# A minibinder for a hydrophobic surface of an isochorismatase-like protein

A phenylalanine on a helix, with a leucine-rich loop on one side and an arginine on the other, was the landmark of this binding site. The target was an isochorismatase-like domain-containing protein from Secundilactobacillus, and the binder was a helical miniprotein of 78 residues.

Target sequence: MTSSNEQRPALVVLDMIAIAQFLGKHVFRTIDSATFDQAISRNNALISAFSAKGLPVFIMNLELTGLLKSFNGRLFRPLLSNEALAAGTVLAKHGPSGFAQSELYERLTAQNINALYVTGFSTDNAVKKTVADAEQLGFEAVVVKDASLARNSELQAQMIRDFDEVISAERLLRELE

Starting binder: MLFRRRRGGYTREELEEEVREFIRFFGGKGRDRDVEEVLDYMYRQFEEFFDSKEEFKEALMNGEITQDNLMRRLRRRR

The two are predicted to dock like this:
């Protein structure tokens, strides 16, 4: 996608980390390994495509500061490929939203970004809250529906109907070509 | 949302509540069985350093999950 004076987009990838996969499979019991692997693969592809066009990628991962902080390196290890992690900017966040006590807003404004493509886990929490914060802050926010995962398929369908702007990963990849 | 660090360690109830809050962060209900599932998962990440889940939980509550302490435990178990 060739950037214009009207749109300067970034990709924002939320919480594609080991504990999220564990919760989906073993606590919520609604997300199997194949479904999560597909979302990871789509995120890796999107990150590669944004990077190839010189468009910024922010990989926002939860960081704990309290009793559980000793687990940041084990429970919160990224599931994205090493290539994707190298192509993006990895930032810590301290709440569900990508903006929660993070450098995201400062990095977006420093690069004059005005539109966000939002992916990751979970559609009905971190993604929803990031989109809401982004819109309140004046960004256009577009959810990439098949690169995000809700806690279950019913919530995913409901959230996708409720978001103002949604795109498929396939269509977004074509638009970036 | 997360507990602030306190000197002198945490009680069992405080550990469980922090895990419950963590589950709620991802949208779960934080049922007691879910808390135990997450604690089991955490223990399995450090299983080679501890003789039991109870020993692991006590170390966690006391702030003893550090690289130095874990290496000391590993050498002692061998």
């Amino acid at each position: 996608m060739t950037s214009s004076n009207e749109q300067r987009p970034a990709l924002v990838v939320l919480d594609m980390i080991a504990i999220a996969q564990f919760l989906g499979k073993h606590v919520f019991r609604t997300i199997d390994s194949a479904t999560f692997d597909q979302a990871i693969s789509r995120n890796n592809a999107l990150i590669s495509a944004f990077s190839a066009k010189g468009l910024p990628v922010f990989i926002m991962n939860l960081e704990l500061t309290g009793l559980l902080k000793s687990f940041n390196g084990r429970l919160f290890r990224p599931l994205l490929s090493n290539e994707a992690l190298a192509a993006g900017t990895v930032l810590a966040k301290h709440g569900p939203s990508g903006f929660a006590q993070s450098e995201l807003y400062e990095r977006l404004t420093a690069q004059n970004i005005n539109a966000l493509y939002v992916t990751g886990f979970s559609t009905d929490n971190a993604v929803k809250k990031t989109v809401a914060d982004a819109e309140q802050l004046g960004f256009e926010a577009v959810v990439v529906k098949d690169a995000s995962l809700a806690r279950n398929s019913e919530l995913q369908a409901q959230m996708i109907r409720d978001f103002d702007e949604v795109i498929s990963a396939e269509r977004l990849l074509r638009e970036l070509e | 949302m997360l507990f602030r660090r306190r000197r002198g360690g945490y009680t069992r109830e405080e550990l469980e509540e922090e895990v419950r809050e963590f589950i709620r962060f991802f949208g779960g209900k934080g049922r007691d069985r879910d808390v135990e599932e997450v604690l089991d998962y955490m223990y399995r990440q450090f299983e080679e350093f501890f003789d039991s889940k109870e020993e692991f939980k006590e170390a966690l509550m006391n702030g003893e999950i550090t690289q130095d302490n874990l290496m000391r435990r590993l050498r002692r178990r061998r």

That phenylalanine, target F71, faced the binder's helices 2 and 3, while helix 1 ran from target L67 toward L62 and N125. The structures and binding outcomes described here all came from a predictive model, and none was measured. Each design was compared with the working design, the best one up to that point.

## The binder's N-terminal loop

The first design, L2V, was predicted to bind about as tightly as the starting binder. Neither leucine nor valine made a steady contact from this position. Elsewhere, binder F26 lost its contact with target F121, without evident cost. The starting binder remained the working design.

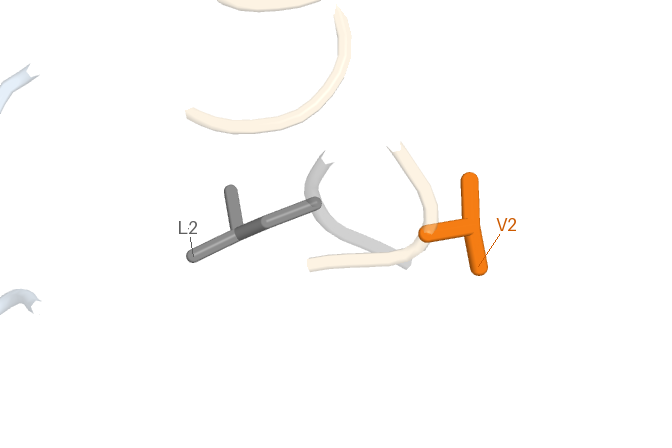
Binder edit L2V, with the old binder laid onto the new pose, the old side chain gray and the new one orange; no target residue (blue in other close-ups) is near enough to be drawn. Only one of the repeated predictions is pictured each time, with dashes for its possible hydrogen bonds; only those that persist from model to model count as bonds in the text.

R5L left predicted binding essentially unchanged. The arginine had sat near target K69, a like charge, whereas the leucine lay against target L67. Trading repulsion for hydrophobic contact often helps, but perhaps this loop was too mobile to profit. The edit was not kept.

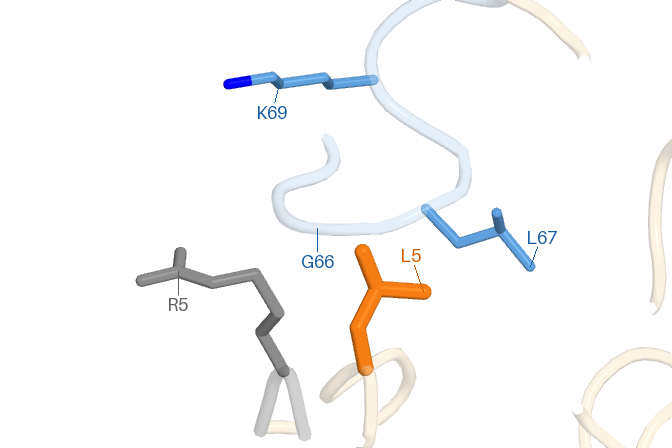
Binder edit R5L beside target G66, L67 and K69.

## Around the end of helix 1

G27L+L60P was predicted to bind more weakly and was discarded. Binder G27, just after helix 1, had made a backbone hydrogen bond to target R151, and L60 in helix 3 had rested on target L67 and F71. The variant could not be placed reliably on the target. Leucine may have strained a turn suited to glycine, or proline may have disrupted the helix; the pair could not distinguish these explanations.

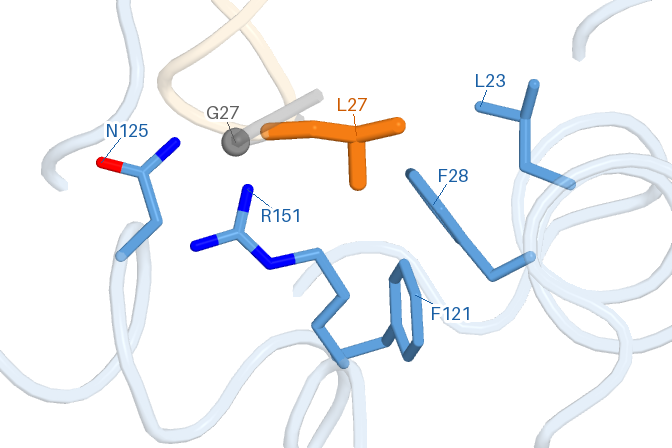
Binder edit G27L with target L23, F28, F121, N125 and R151.

For D34A+R44E, both in helix 2, the prediction showed no real change. Binder D34 had leaned on target V27, which alanine only grazed. R44 had brushed target F22, and glutamate made no lasting contact. Both positions appeared peripheral, and neither edit was kept.

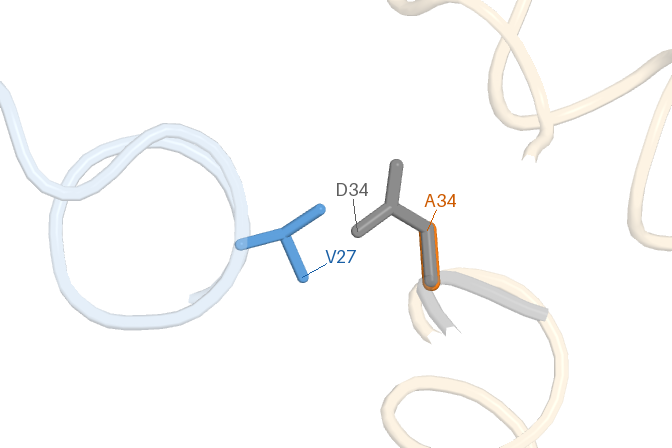
Binder edit D34A next to target V27.

Weaker binding was predicted for F26N+G27E. Binder F26 had nestled among target I19, L23, L62 and F121, a nonpolar setting poorly suited to a small amide such as asparagine. No dependable binding mode emerged, and the design was dropped. Losing the ring was a plausible cause, but so was again replacing the glycine whose backbone bonded to target R151.

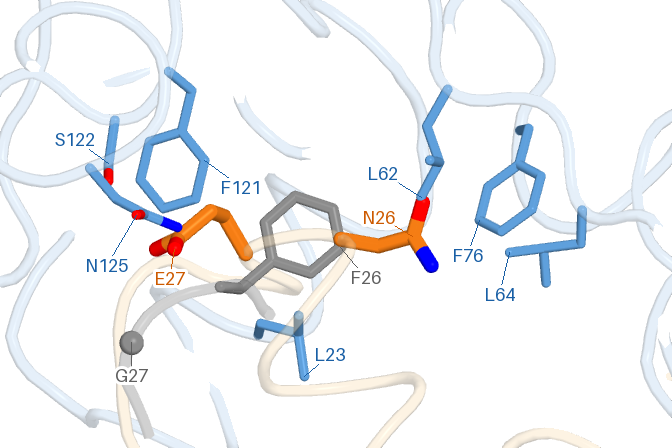
Binder edits F26N+G27E, laid onto the earlier pose, among target L23, L62, L64, F76, F121, S122 and N125.

## The target's L67 loop and its surroundings

Y10M+F56L was predicted to bind much like the working design. Binder Y10, in a loop, had touched target L67, and F56 in helix 3 had touched target F71; neither replacement held a steady contact. Binder E18 also stopped packing against L67, and binder F22 against target L64. These losses carried no clear penalty, which the contacts did not explain. The edits were set aside.

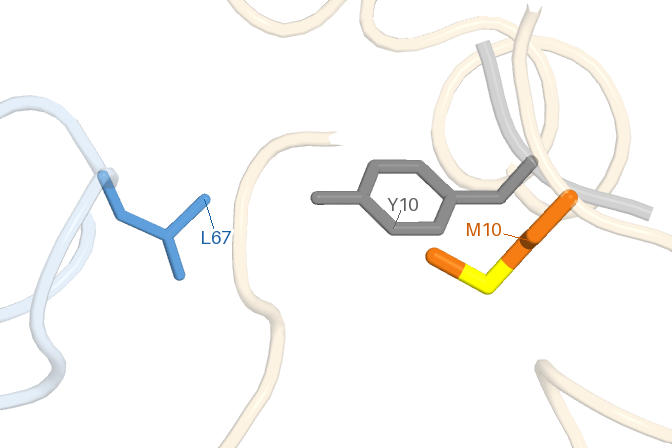
Binder edit Y10M near target L67.

L2A made no appreciable difference to predicted binding and was not kept. Like leucine and valine, alanine formed no steady contact, although binder V19 newly met target L68. Position 2 appeared to contribute little to recognition.

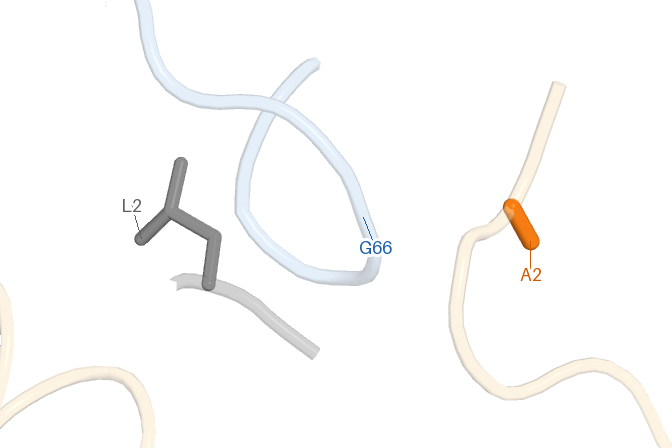
Binder edit L2A near target G66, with the old binder laid onto the new pose.

With E18A+M61F, predicted binding again held level. Binder E18 in helix 1 had hydrogen-bonded to the backbone of target L67 and lain against L67 and L68, both of which alanine scarcely reached. In helix 3, M61 had skimmed L67, and phenylalanine found no regular partner. The hydrogen bond seemed dispensable, possibly because water could substitute for it. The working design stayed as it was.

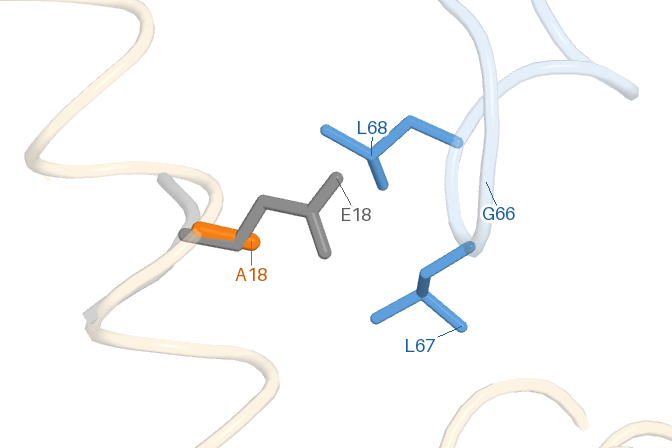
Binder edit E18A beside target G66, L67 and L68.

## Along helix 2

V38R+Q45R was predicted to bind more weakly. Binder V38 had lightly touched target F22, L23 and V27, and Q45 had shared a backbone hydrogen bond with target R74. The variant's position on the target was uncertain. Arginine at 38 may have forced a bulky charge against nonpolar residues, while arginine at 45 may have repelled R74. Neither was tested alone, and both were discarded.

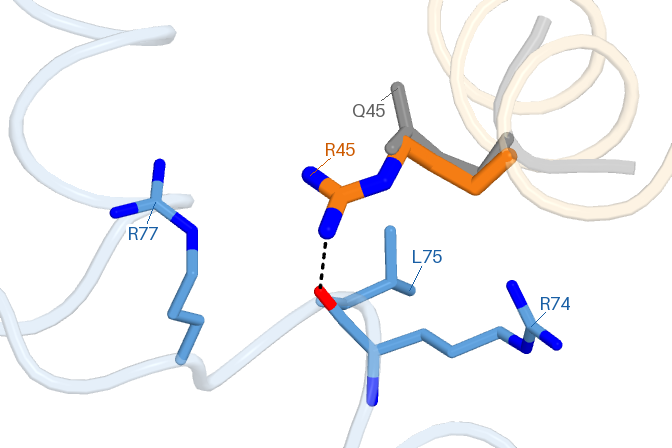
Binder edit Q45R with target R74, L75 and R77.

R33Q had a neutral effect on predicted binding. Binder R33 had been close to target R29, and glutamine removed that pairing of like charges without making a steady contact. As at position 5, the repulsion was probably mild, perhaps screened by solvent. The edit was not carried forward.

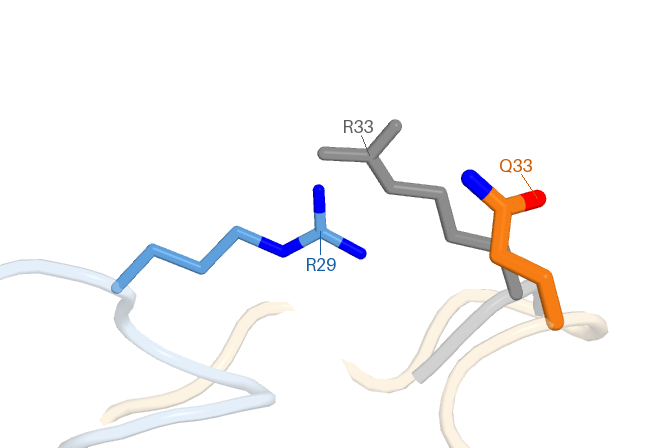
Binder edit R33Q near target R29.

The design L15N+Y41N was predicted to bind more weakly. Binder L15 in helix 1 had pressed against target L67, and Y41 in helix 2 had covered target I19, F22 and L75. With both asparagines present, the model found no trustworthy arrangement of the complex. Asparagine buries little nonpolar surface and is a poor helix former, so either edit could have been responsible. The starting binder remained the working design.

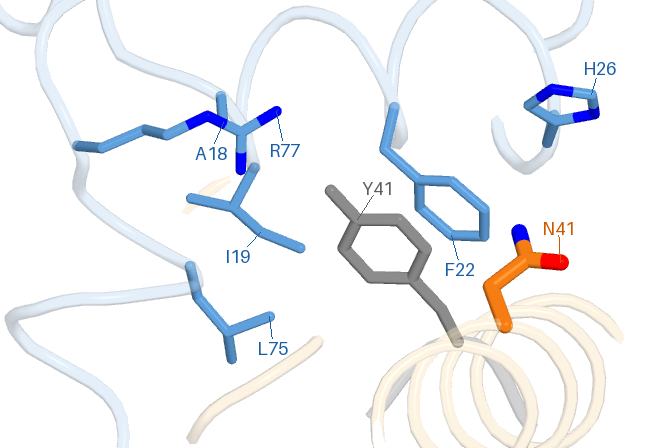
Binder edit Y41N, laid onto the earlier pose, with target A18, I19, F22, H26, L75 and R77.

## The hydrophobic surface from F71 to L62

F46Y+L60I was predicted to bind far more tightly and became the working design. In helix 2, tyrosine lay against target F71 and R74, as phenylalanine had. In helix 3, isoleucine kept leucine's contacts with target L67 and F71. The new contacts arose elsewhere: binder F22 reached target L68 and L75, and binder F26 reached target A20. An added hydroxyl and a differently branched side chain may have seated the whole binder more snugly, though neither edit could be credited alone.

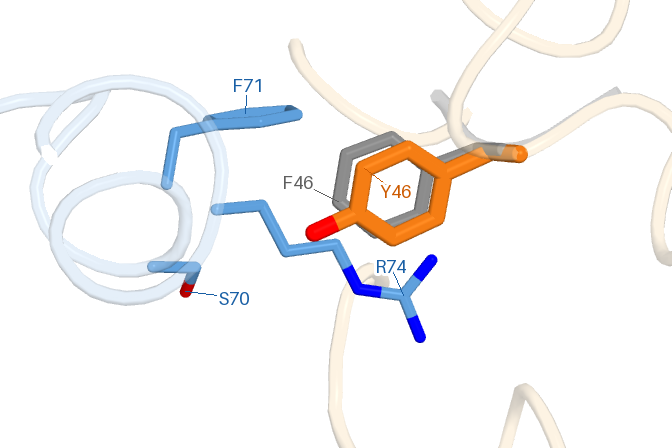
Binder edit F46Y with target S70, F71 and R74.

Adding F22I gave a design predicted to bind more tightly still, and it was carried forward. In helix 1, binder F22 had touched target I19, L64, L68, L75 and F76, whereas isoleucine touched only L64 and F76. This single edit earned the credit, although the reduced contact did not explain the gain. A smaller hydrophobic side chain may have fitted a crowded spot more comfortably.

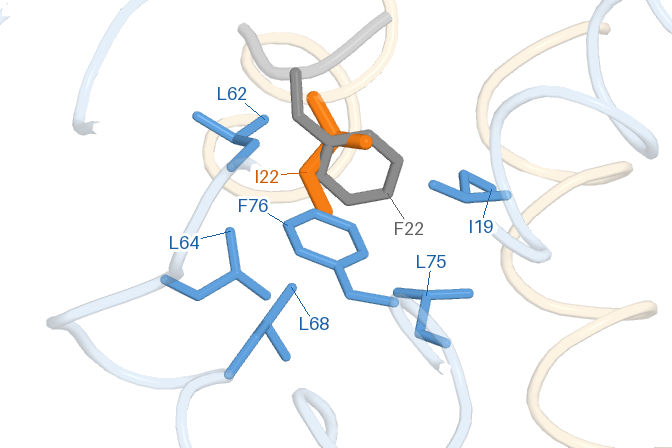
Binder edit F22I among target I19, L62, L64, L68, L75 and F76.

Tighter binding was predicted for F25M+E37L, which became the working design. In helix 1, binder F25 had spread over target L62, G95 and P96; methionine kept the L62 contact and the backbone hydrogen bond to target N125. In helix 2, E37 had formed a salt bridge with target R29, and leucine instead settled against target F22. The flexible methionine may have fitted better, or the new nonpolar contact may have outweighed the ion pair. Their contributions were not separated.

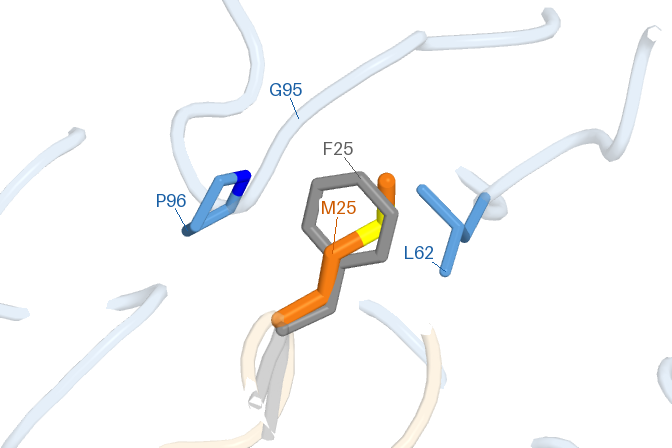
Binder edit F25M beside target L62, G95 and P96.

Q45N+I65M was predicted to bind about as tightly as the working design. Asparagine preserved the backbone hydrogen bond with target R74 but lost glutamine's packing against it. In the loop after helix 3, methionine touched target F71 as isoleucine had. Binder E48 gained a salt bridge to R74, with no net benefit, and the edits were not kept.

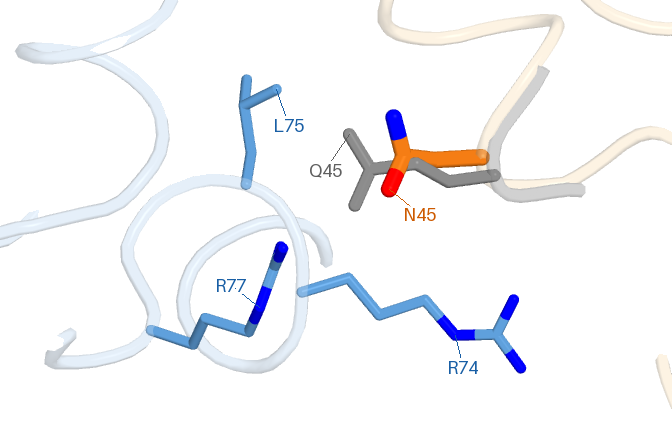
Binder edit Q45N with target R74, L75 and R77.

## The complex as a whole

The best design carried F22I+F25M+E37L+F46Y+L60I. It was predicted to bind far more tightly than the starting binder, with a confidently modelled interface.

Final binder: MLFRRRRGGYTREELEEEVREIIRMFGGKGRDRDVELVLDYMYRQYEEFFDSKEEFKEAIMNGEITQDNLMRRLRRRR

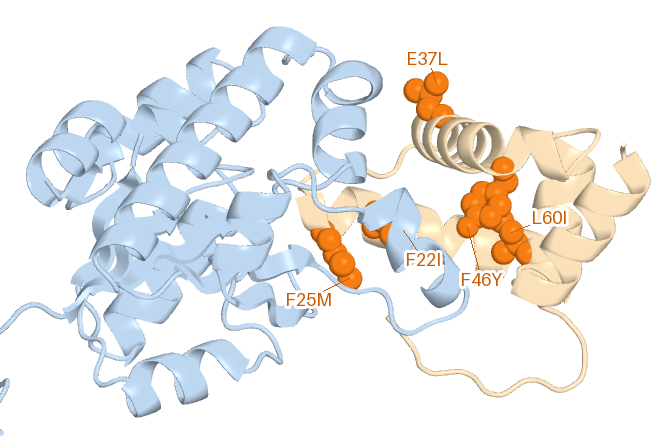
The final complex, with the target pale blue, the binder pale orange and the side chains that differ from the start as orange spheres.

## What the target wants from a binder

The predictions favored a well-fitted, largely hydrophobic face. Around target F71, they favored binder Y46 together with I60, supported by the untested M42. On helix 1, they preferred isoleucine to phenylalanine at 22, facing target L64 and F76. They also favored the combination of M25 against target L62 and L37 against target F22.

The best model retained aromatic rings at binder 26 and 41, both touching target I19, and leucine at 15 against target L67. It also kept backbone hydrogen bonds linking binder 25, 27 and 45 to target N125, R151 and R74, respectively, with glycine at 27 and a neutral amide at 45.

The predictions argued against asparagine at binder 15, 26 or 41, leucine or glutamate at 27, arginine at 38 or 45, and proline at 60, although each warning came from paired edits. Changing position 2 or relieving like charges at 5 and 33 offered no computed gain. Overall, the predictions favored preserving the nonpolar core and refining the shapes of its side chains.